# Design review: a minibinder against RecX

A methionine at the start of a helix, flanked in sequence by a glutamate and an arginine, marks this site on the regulatory protein RecX from Bacteroidales. The binder is a 92-residue helical minibinder. None of the designs here has been made or assayed, so all structures and binding outcomes are computed predictions.

Target sequence: MEKQDKSISEEAFARMAHLCSQKEYCRFDISQKLYKLKLSSHEIENIVDRLTADNFISEERYVRSYIGDKLKFNKWGKKKIELSLRQKQIPQEKIFKVLNEFTDSELNQLLESVLEKKWRSVKGKTESEKKNKLIRYALGRGFEMRDIISCMNRINLGIIDEE

Starting binder: HESIAEQKFRIYLSGYIALLKEFGELLEQHNNGELDEDEEQEYRDQRGTLIYSSEEFLEFLRENEAILRGSPYAEDFDEAMRLIAEFLDFAQ

At the start, binder helix 1 lies against the target's nonpolar I135, L139, M145, I159 and I160. Helix 2 meets a more charged surface that includes target K79, K80, E144 and R146. Each candidate is built from, and compared with, the best design so far, called the parent sequence.

1. I11P replaces a helix 1 isoleucine that rests against target I135, M145, I159 and I160. The thing to know about I11P is that it weakens the predicted interaction. No reliable placement emerges for the binder. Proline offers less nonpolar bulk and lacks the amide hydrogen that helps hold a helix together, so both packing and backbone may suffer.

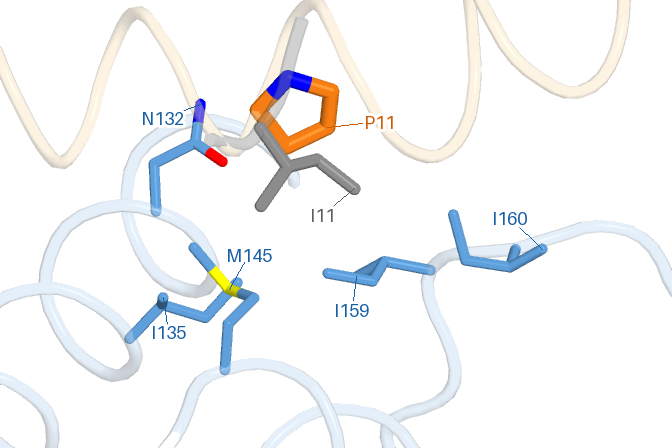
I11P is overlaid on the parent pose near target I135, M145, I159 and I160, with the old side chain gray, the new one orange and target residues blue. Throughout, dashed lines are the polar contacts of just the one model drawn; the description keeps to bonds found in a majority of the models.

2. K8W/Y52P alters both helices. Binder K8 touches target I160, while Y52 meets target K79 and G142 and hydrogen-bonds to the backbone of L139 and G142. With these changes, the binder is expected to bind more loosely. Its position becomes uncertain. Losing the tyrosine's bonds and straining helix 2 are plausible causes, though W8 may contribute.

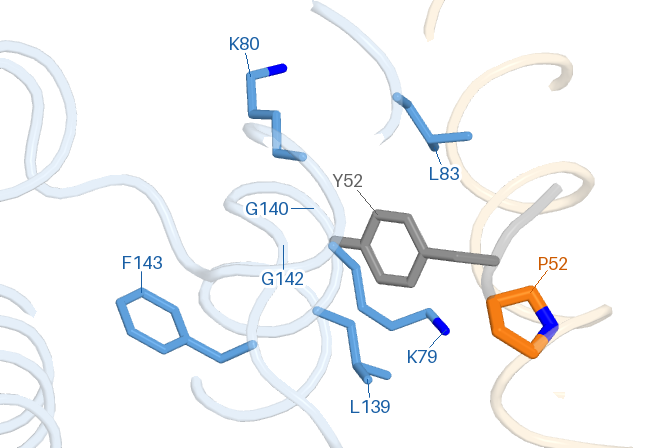
Y52P is shown with target K79, L83, L139 and G142.

3. I11T/I51M/E59I changes I11 in its nonpolar patch, I51 against target L83, and E59, which forms a salt bridge with target R146. The binder bearing these changes underperforms the parent sequence in predicted binding. It finds no dependable pose. Threonine brings a hydroxyl to a greasy surface, and isoleucine cannot pair with arginine's charge; either could matter.

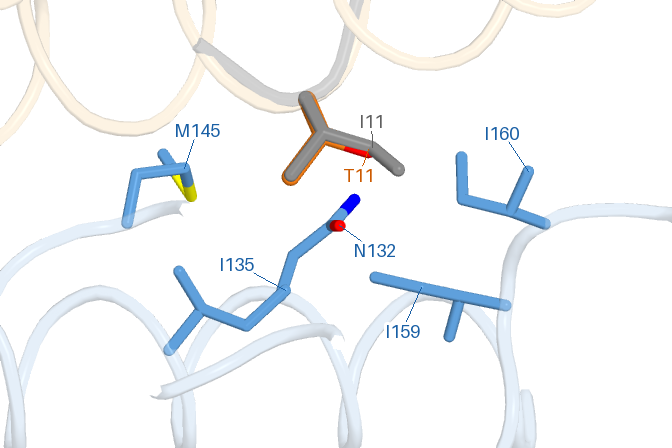
I11T is overlaid on the parent pose beside target I135, M145, I159 and I160.

4. Q7Y/K8P/Y52M replaces Q7, which hydrogen-bonds to the backbone of target D161, along with K8 on target I160 and Y52 by target L139 and G142. Here is the call for this candidate: predicted binding is down. The complex is poorly defined. Proline may distort helix 1, and methionine lacks tyrosine's hydroxyl, but their effects cannot be separated.

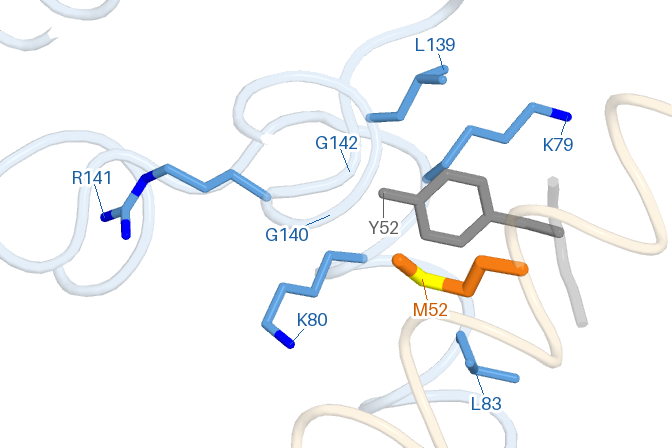
Y52M appears among target K79, K80, L139 and G142.

5. K8F changes only the lysine lying against target I160. In the K8F variant, the modelled bond with the target is weaker than in the parent sequence. There are no trustworthy new contacts to explain this. Lysine may suit the spot because its flexible stem can touch isoleucine while its charge stays in water.

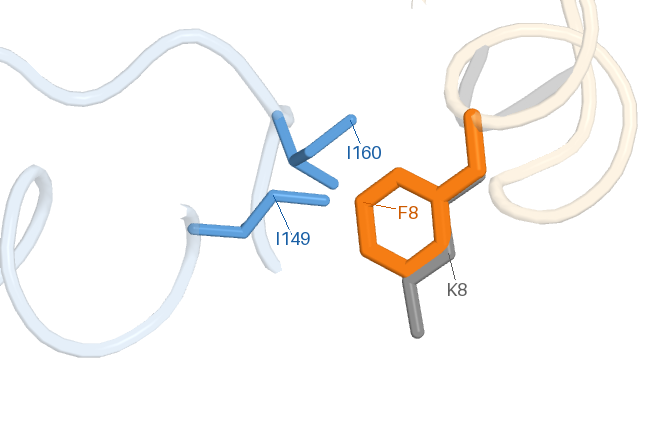
K8F is overlaid on the parent pose next to target I149 and I160.

6. Q7P/D45Y/E56K replaces Q7 at target D161, D45 at target W76, and E56. That glutamate sits near the like-charged target E144, but bonds to the backbone of target M145 and R146 and pairs with the arginine's charge. The thing to know about this trio is that it weakens the computed interaction. No convincing arrangement results. Lysine probably forfeits those bonds and repels target R146, and the proline may add strain.

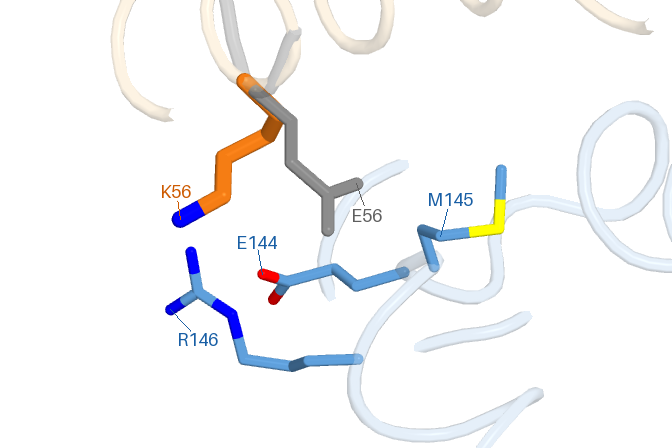
E56K is overlaid on the parent pose by target E144, M145 and R146.

7. T49Y replaces a helix 2 threonine that hydrogen-bonds to target K80. Once T49Y is in place, the binder is predicted to bind more tightly. The tyrosine lies against target K80, L139 and G142 and bonds to the backbone of L139 and F143. Binder R44 gains a backbone hydrogen bond to target Q87, while binder E56 loses its contact with target E144 and its salt bridge to R146. The ring's longer reach seems to outweigh those losses, and this candidate becomes the parent sequence.

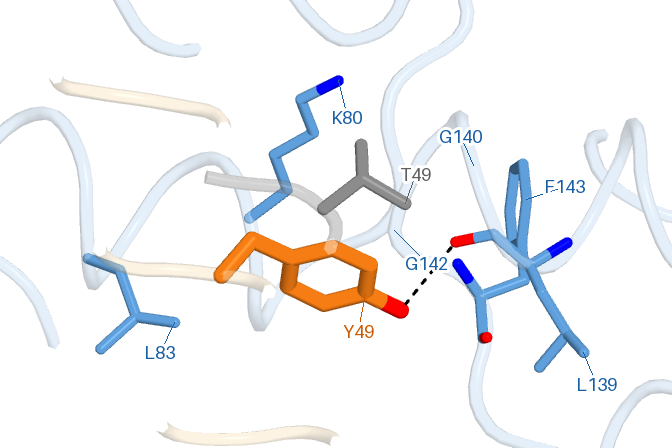
T49Y is shown with target K80, L139, G142 and F143.

8. Y52W enlarges a ring that now touches target K79 and L83 and hydrogen-bonds to target E144. The binder bearing Y52W is predicted to perform about like the parent sequence. Tryptophan keeps the packing and drops the hydrogen bond, suggesting that the bond adds little or that the larger ring compensates. The change is not kept.

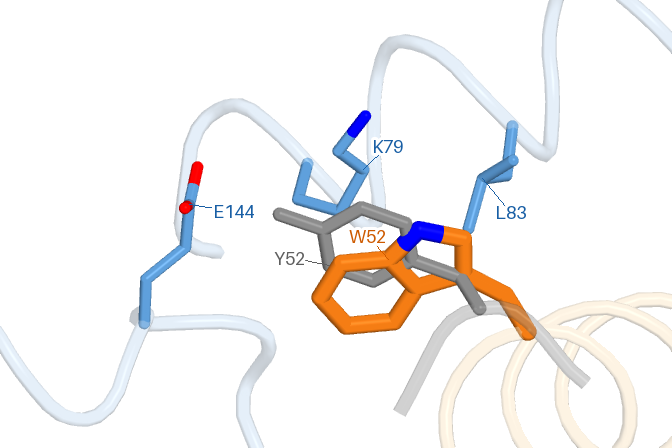
Y52W is shown beside target K79, L83 and E144.

9. D45H/Y49N/Y52W combines that tryptophan with changes to D45, now bonded to target S84, and Y49, which reaches target K80, L139, G142 and F143. Here is the call for the combination: computed binding is down. The binder has no clear docking position. Since Y52W alone is neutral, the likelier causes are the lost ring at 49 or the histidine at 45.

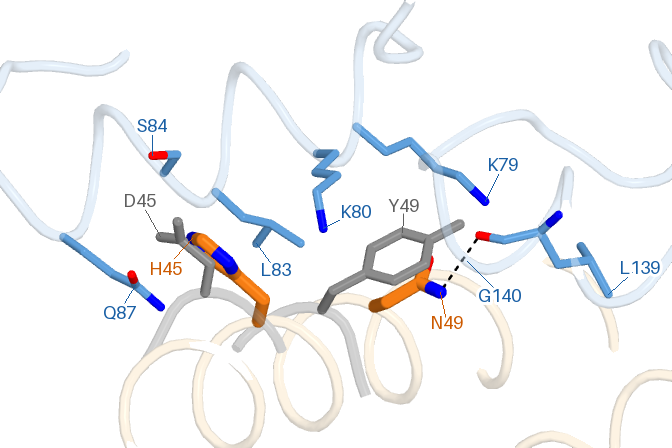
Y49N and D45H appear with target K80, S84, Q87 and L139.

10. I11L/S14G alters I11, now on target I135, M145 and I159, and S14, which hydrogen-bonds to target R136. In this variant, the modelled bond with the target is stronger than in the parent sequence. Leucine keeps those neighbours and adds target N132 and I160. Glycine only grazes target R136, and binder Y49 stops packing against target L139. Leucine's shape may fit the patch better, though neither change is tested alone. Both carry forward.

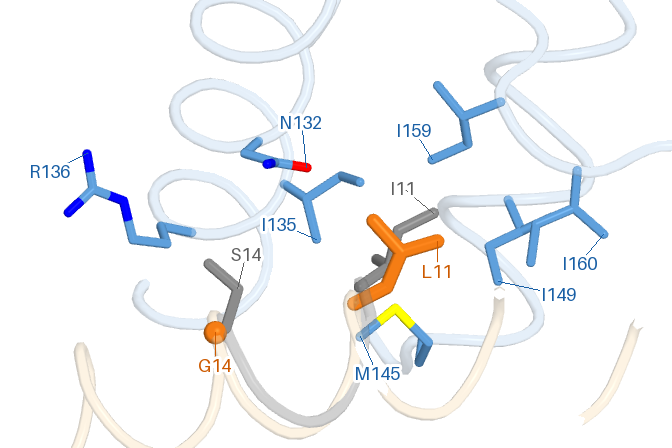
I11L and S14G are shown with target N132, I135, R136, M145 and I160.

11. I4K puts a charge early in helix 1, where isoleucine touches target I160. The thing to know about I4K is that it leaves the predicted interaction essentially alone. Lysine instead meets target D161 and bonds to its backbone, apparently an even trade. The parent sequence keeps I4.

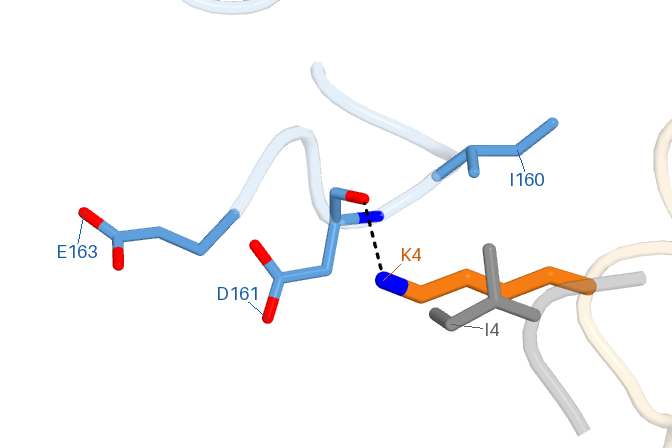
I4K appears near target I160, D161 and E163.

12. Y16P/Y49T/Y52W replaces three tyrosines. Y16 has no lasting target contact, Y49 touches target K80 and G142 and bonds to the backbone of L139 and F143, and Y52 meets target K79, L83 and E144. Once these changes are made, the binder is predicted to bind far more tightly, and all three carry forward. The pose shifts. P16 rests on target L139 and M145, and T49 on target L139 and G140. W52 spreads across target K79, K80, L83, G140 and G142 and bonds to the backbone of L139. Binder Q7 regains target D161, and binder L11 exchanges target M145 for I149. The links from binder E37 and R44 to target K33 and Q87, respectively, disappear. Because Y52W alone is neutral on an earlier parent, the gain probably depends on context: smaller residues at 16 and 49 may let the indole settle against backbone left accessible by the target's glycines.

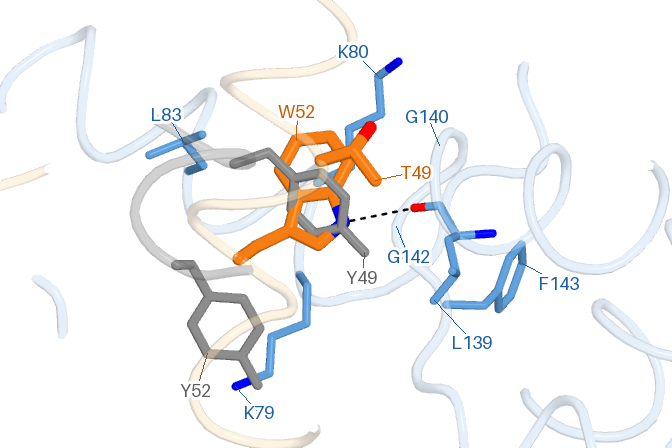
Y52W and Y49T are shown among target K79, K80, L83, L139, G140 and G142.

13. I4R/K8F/W52E replaces I4 on target I160, K8 on target I149 and I160, and the tryptophan that spans target L83 and the glycines. The binder bearing these changes falls far below the parent sequence in predicted binding. No credible pose remains. Glutamate probably cannot replace the indole's broad surface, even with target lysines nearby, and K8F is already unfavorable alone in the starting design.

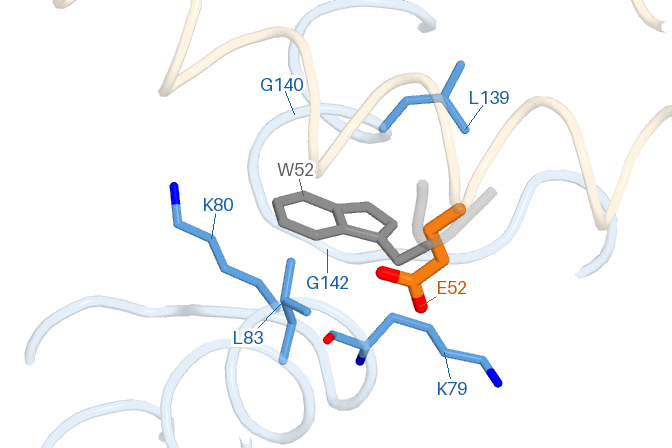
W52E is overlaid on the parent pose with target K79, K80, L83 and L139.

14. S3V/L11R/Y12M changes a loop serine with no regular partner, L11 on target I135 and I149, and Y12 on target M145 and I149. Here is the call for this set: predicted binding is sharply down. The binder cannot be placed with confidence. Forcing arginine's charge into the nonpolar patch is the likeliest cause, although losing the Y12 ring may also count.

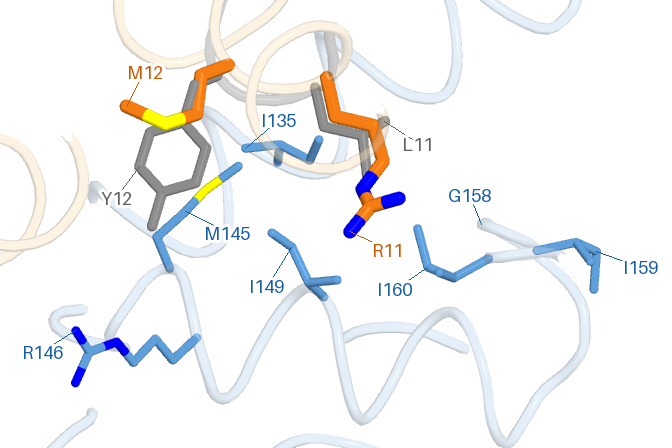
L11R and Y12M are overlaid on the parent pose near target I135, M145 and I149.

15. E2A/A18P/E63D alters two glutamates that make no persistent target contact and an alanine that just brushes target R136. In this variant, the computed bond with the target is far weaker than in the parent sequence. The pose is unresolved, and the old contacts do not explain the drop. Proline at 18 may disrupt helix 1, even though one is accommodated at 16.

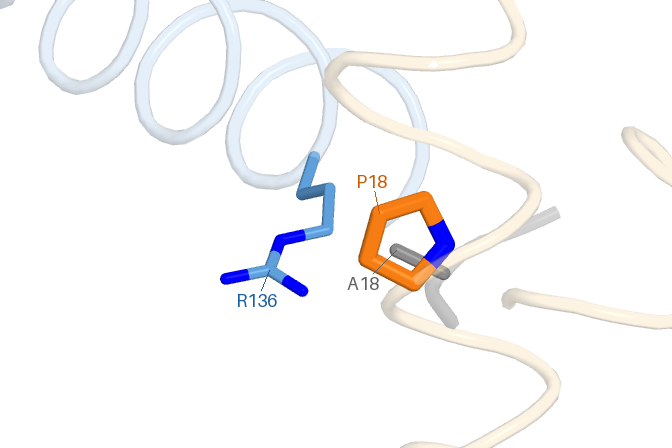
A18P is overlaid on the parent pose beside target R136.

16. I4K/K8Y/E63Y changes I4 on target I160, K8 on target I149 and I160, and the unengaged E63. The thing to know about this candidate is that it greatly weakens the predicted interaction. The binder shifts, with neither K4 nor Y63 holding the target and Y8 keeping only target I149. Binder Y12 loses target I149, and binder E22 loses its salt bridge to target R136. I4K is neutral on an earlier parent, so suspicion falls on another aromatic residue at 8, though it is not isolated here.

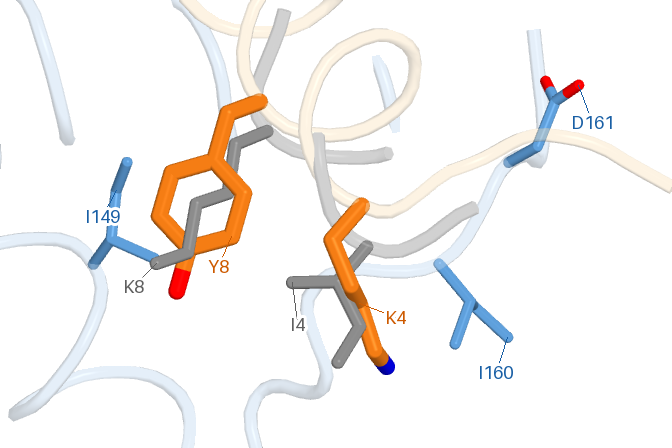
K8Y and I4K appear with target I149, I160 and D161.

17. F57Y/E63D adds a hydroxyl to the helix 2 phenylalanine touching target L139 and shortens E63, which has no stable target partner. With this pair in place, the binder is expected to bind far more loosely. No well-defined complex emerges. Burying a hydroxyl beside leucine could be costly, but E63D also appears in candidate 15 and cannot be cleared.

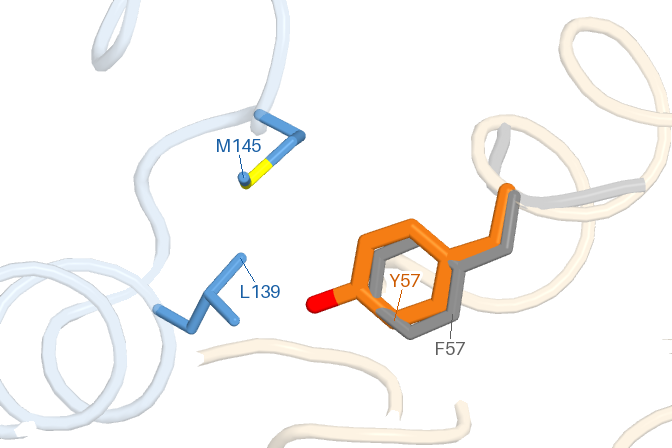
F57Y is overlaid on the parent pose against target L139 and M145.

The best design overall is candidate 12, with a confidently modelled interface and far better predicted binding than the start. Its net changes are I11L/S14G/Y16P/Y52W, since position 49 returns to threonine.

Final binder: HESIAEQKFRLYLGGPIALLKEFGELLEQHNNGELDEDEEQEYRDQRGTLIWSSEEFLEFLRENEAILRGSPYAEDFDEAMRLIAEFLDFAQ

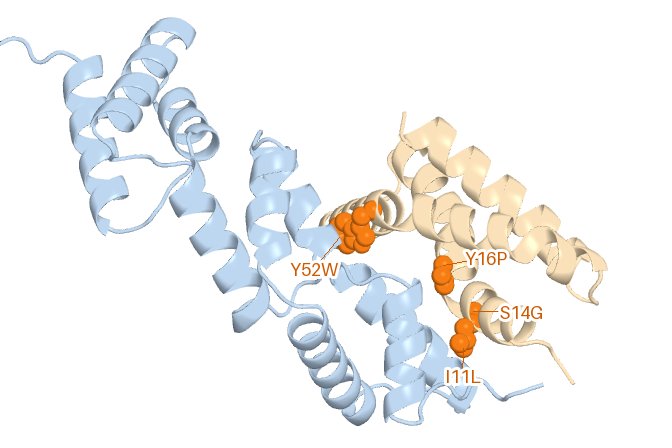
The final complex is shown with the target pale blue, the binder pale orange and the side chains that differ from the start as orange spheres.

The predictions favor a binder that covers the target's nonpolar residues with nonpolar side chains. Binder L11 and Y12 together cover target I135, M145 and I149, while P16 and F57 both meet target L139. Position 11 appears to need an aliphatic residue such as leucine or isoleucine. On helix 2, the favored feature is an aromatic side chain that can hydrogen-bond to the backbone of target L139, best supplied here by W52 alongside the smaller T49 and P16.

Around this core, the best model places binder I4 and a flexible K8 against target I160, with Q7 bonded to the backbone of target D161. Acidic side chains complete the interface: binder E22 pairs with target R136, E59 pairs with target R146, and E56 bonds to the backbone of target M145 and R146.

The predictions disfavor aromatic residues at binder position 8, polar or charged residues at 11, and loss of the ring at 52. They also argue for caution with E56K, F57Y, E63D and proline at 7, 8, 11 or 18. Of these liabilities, only I11P and K8F are tested alone, so the rest remain inferences from combined changes.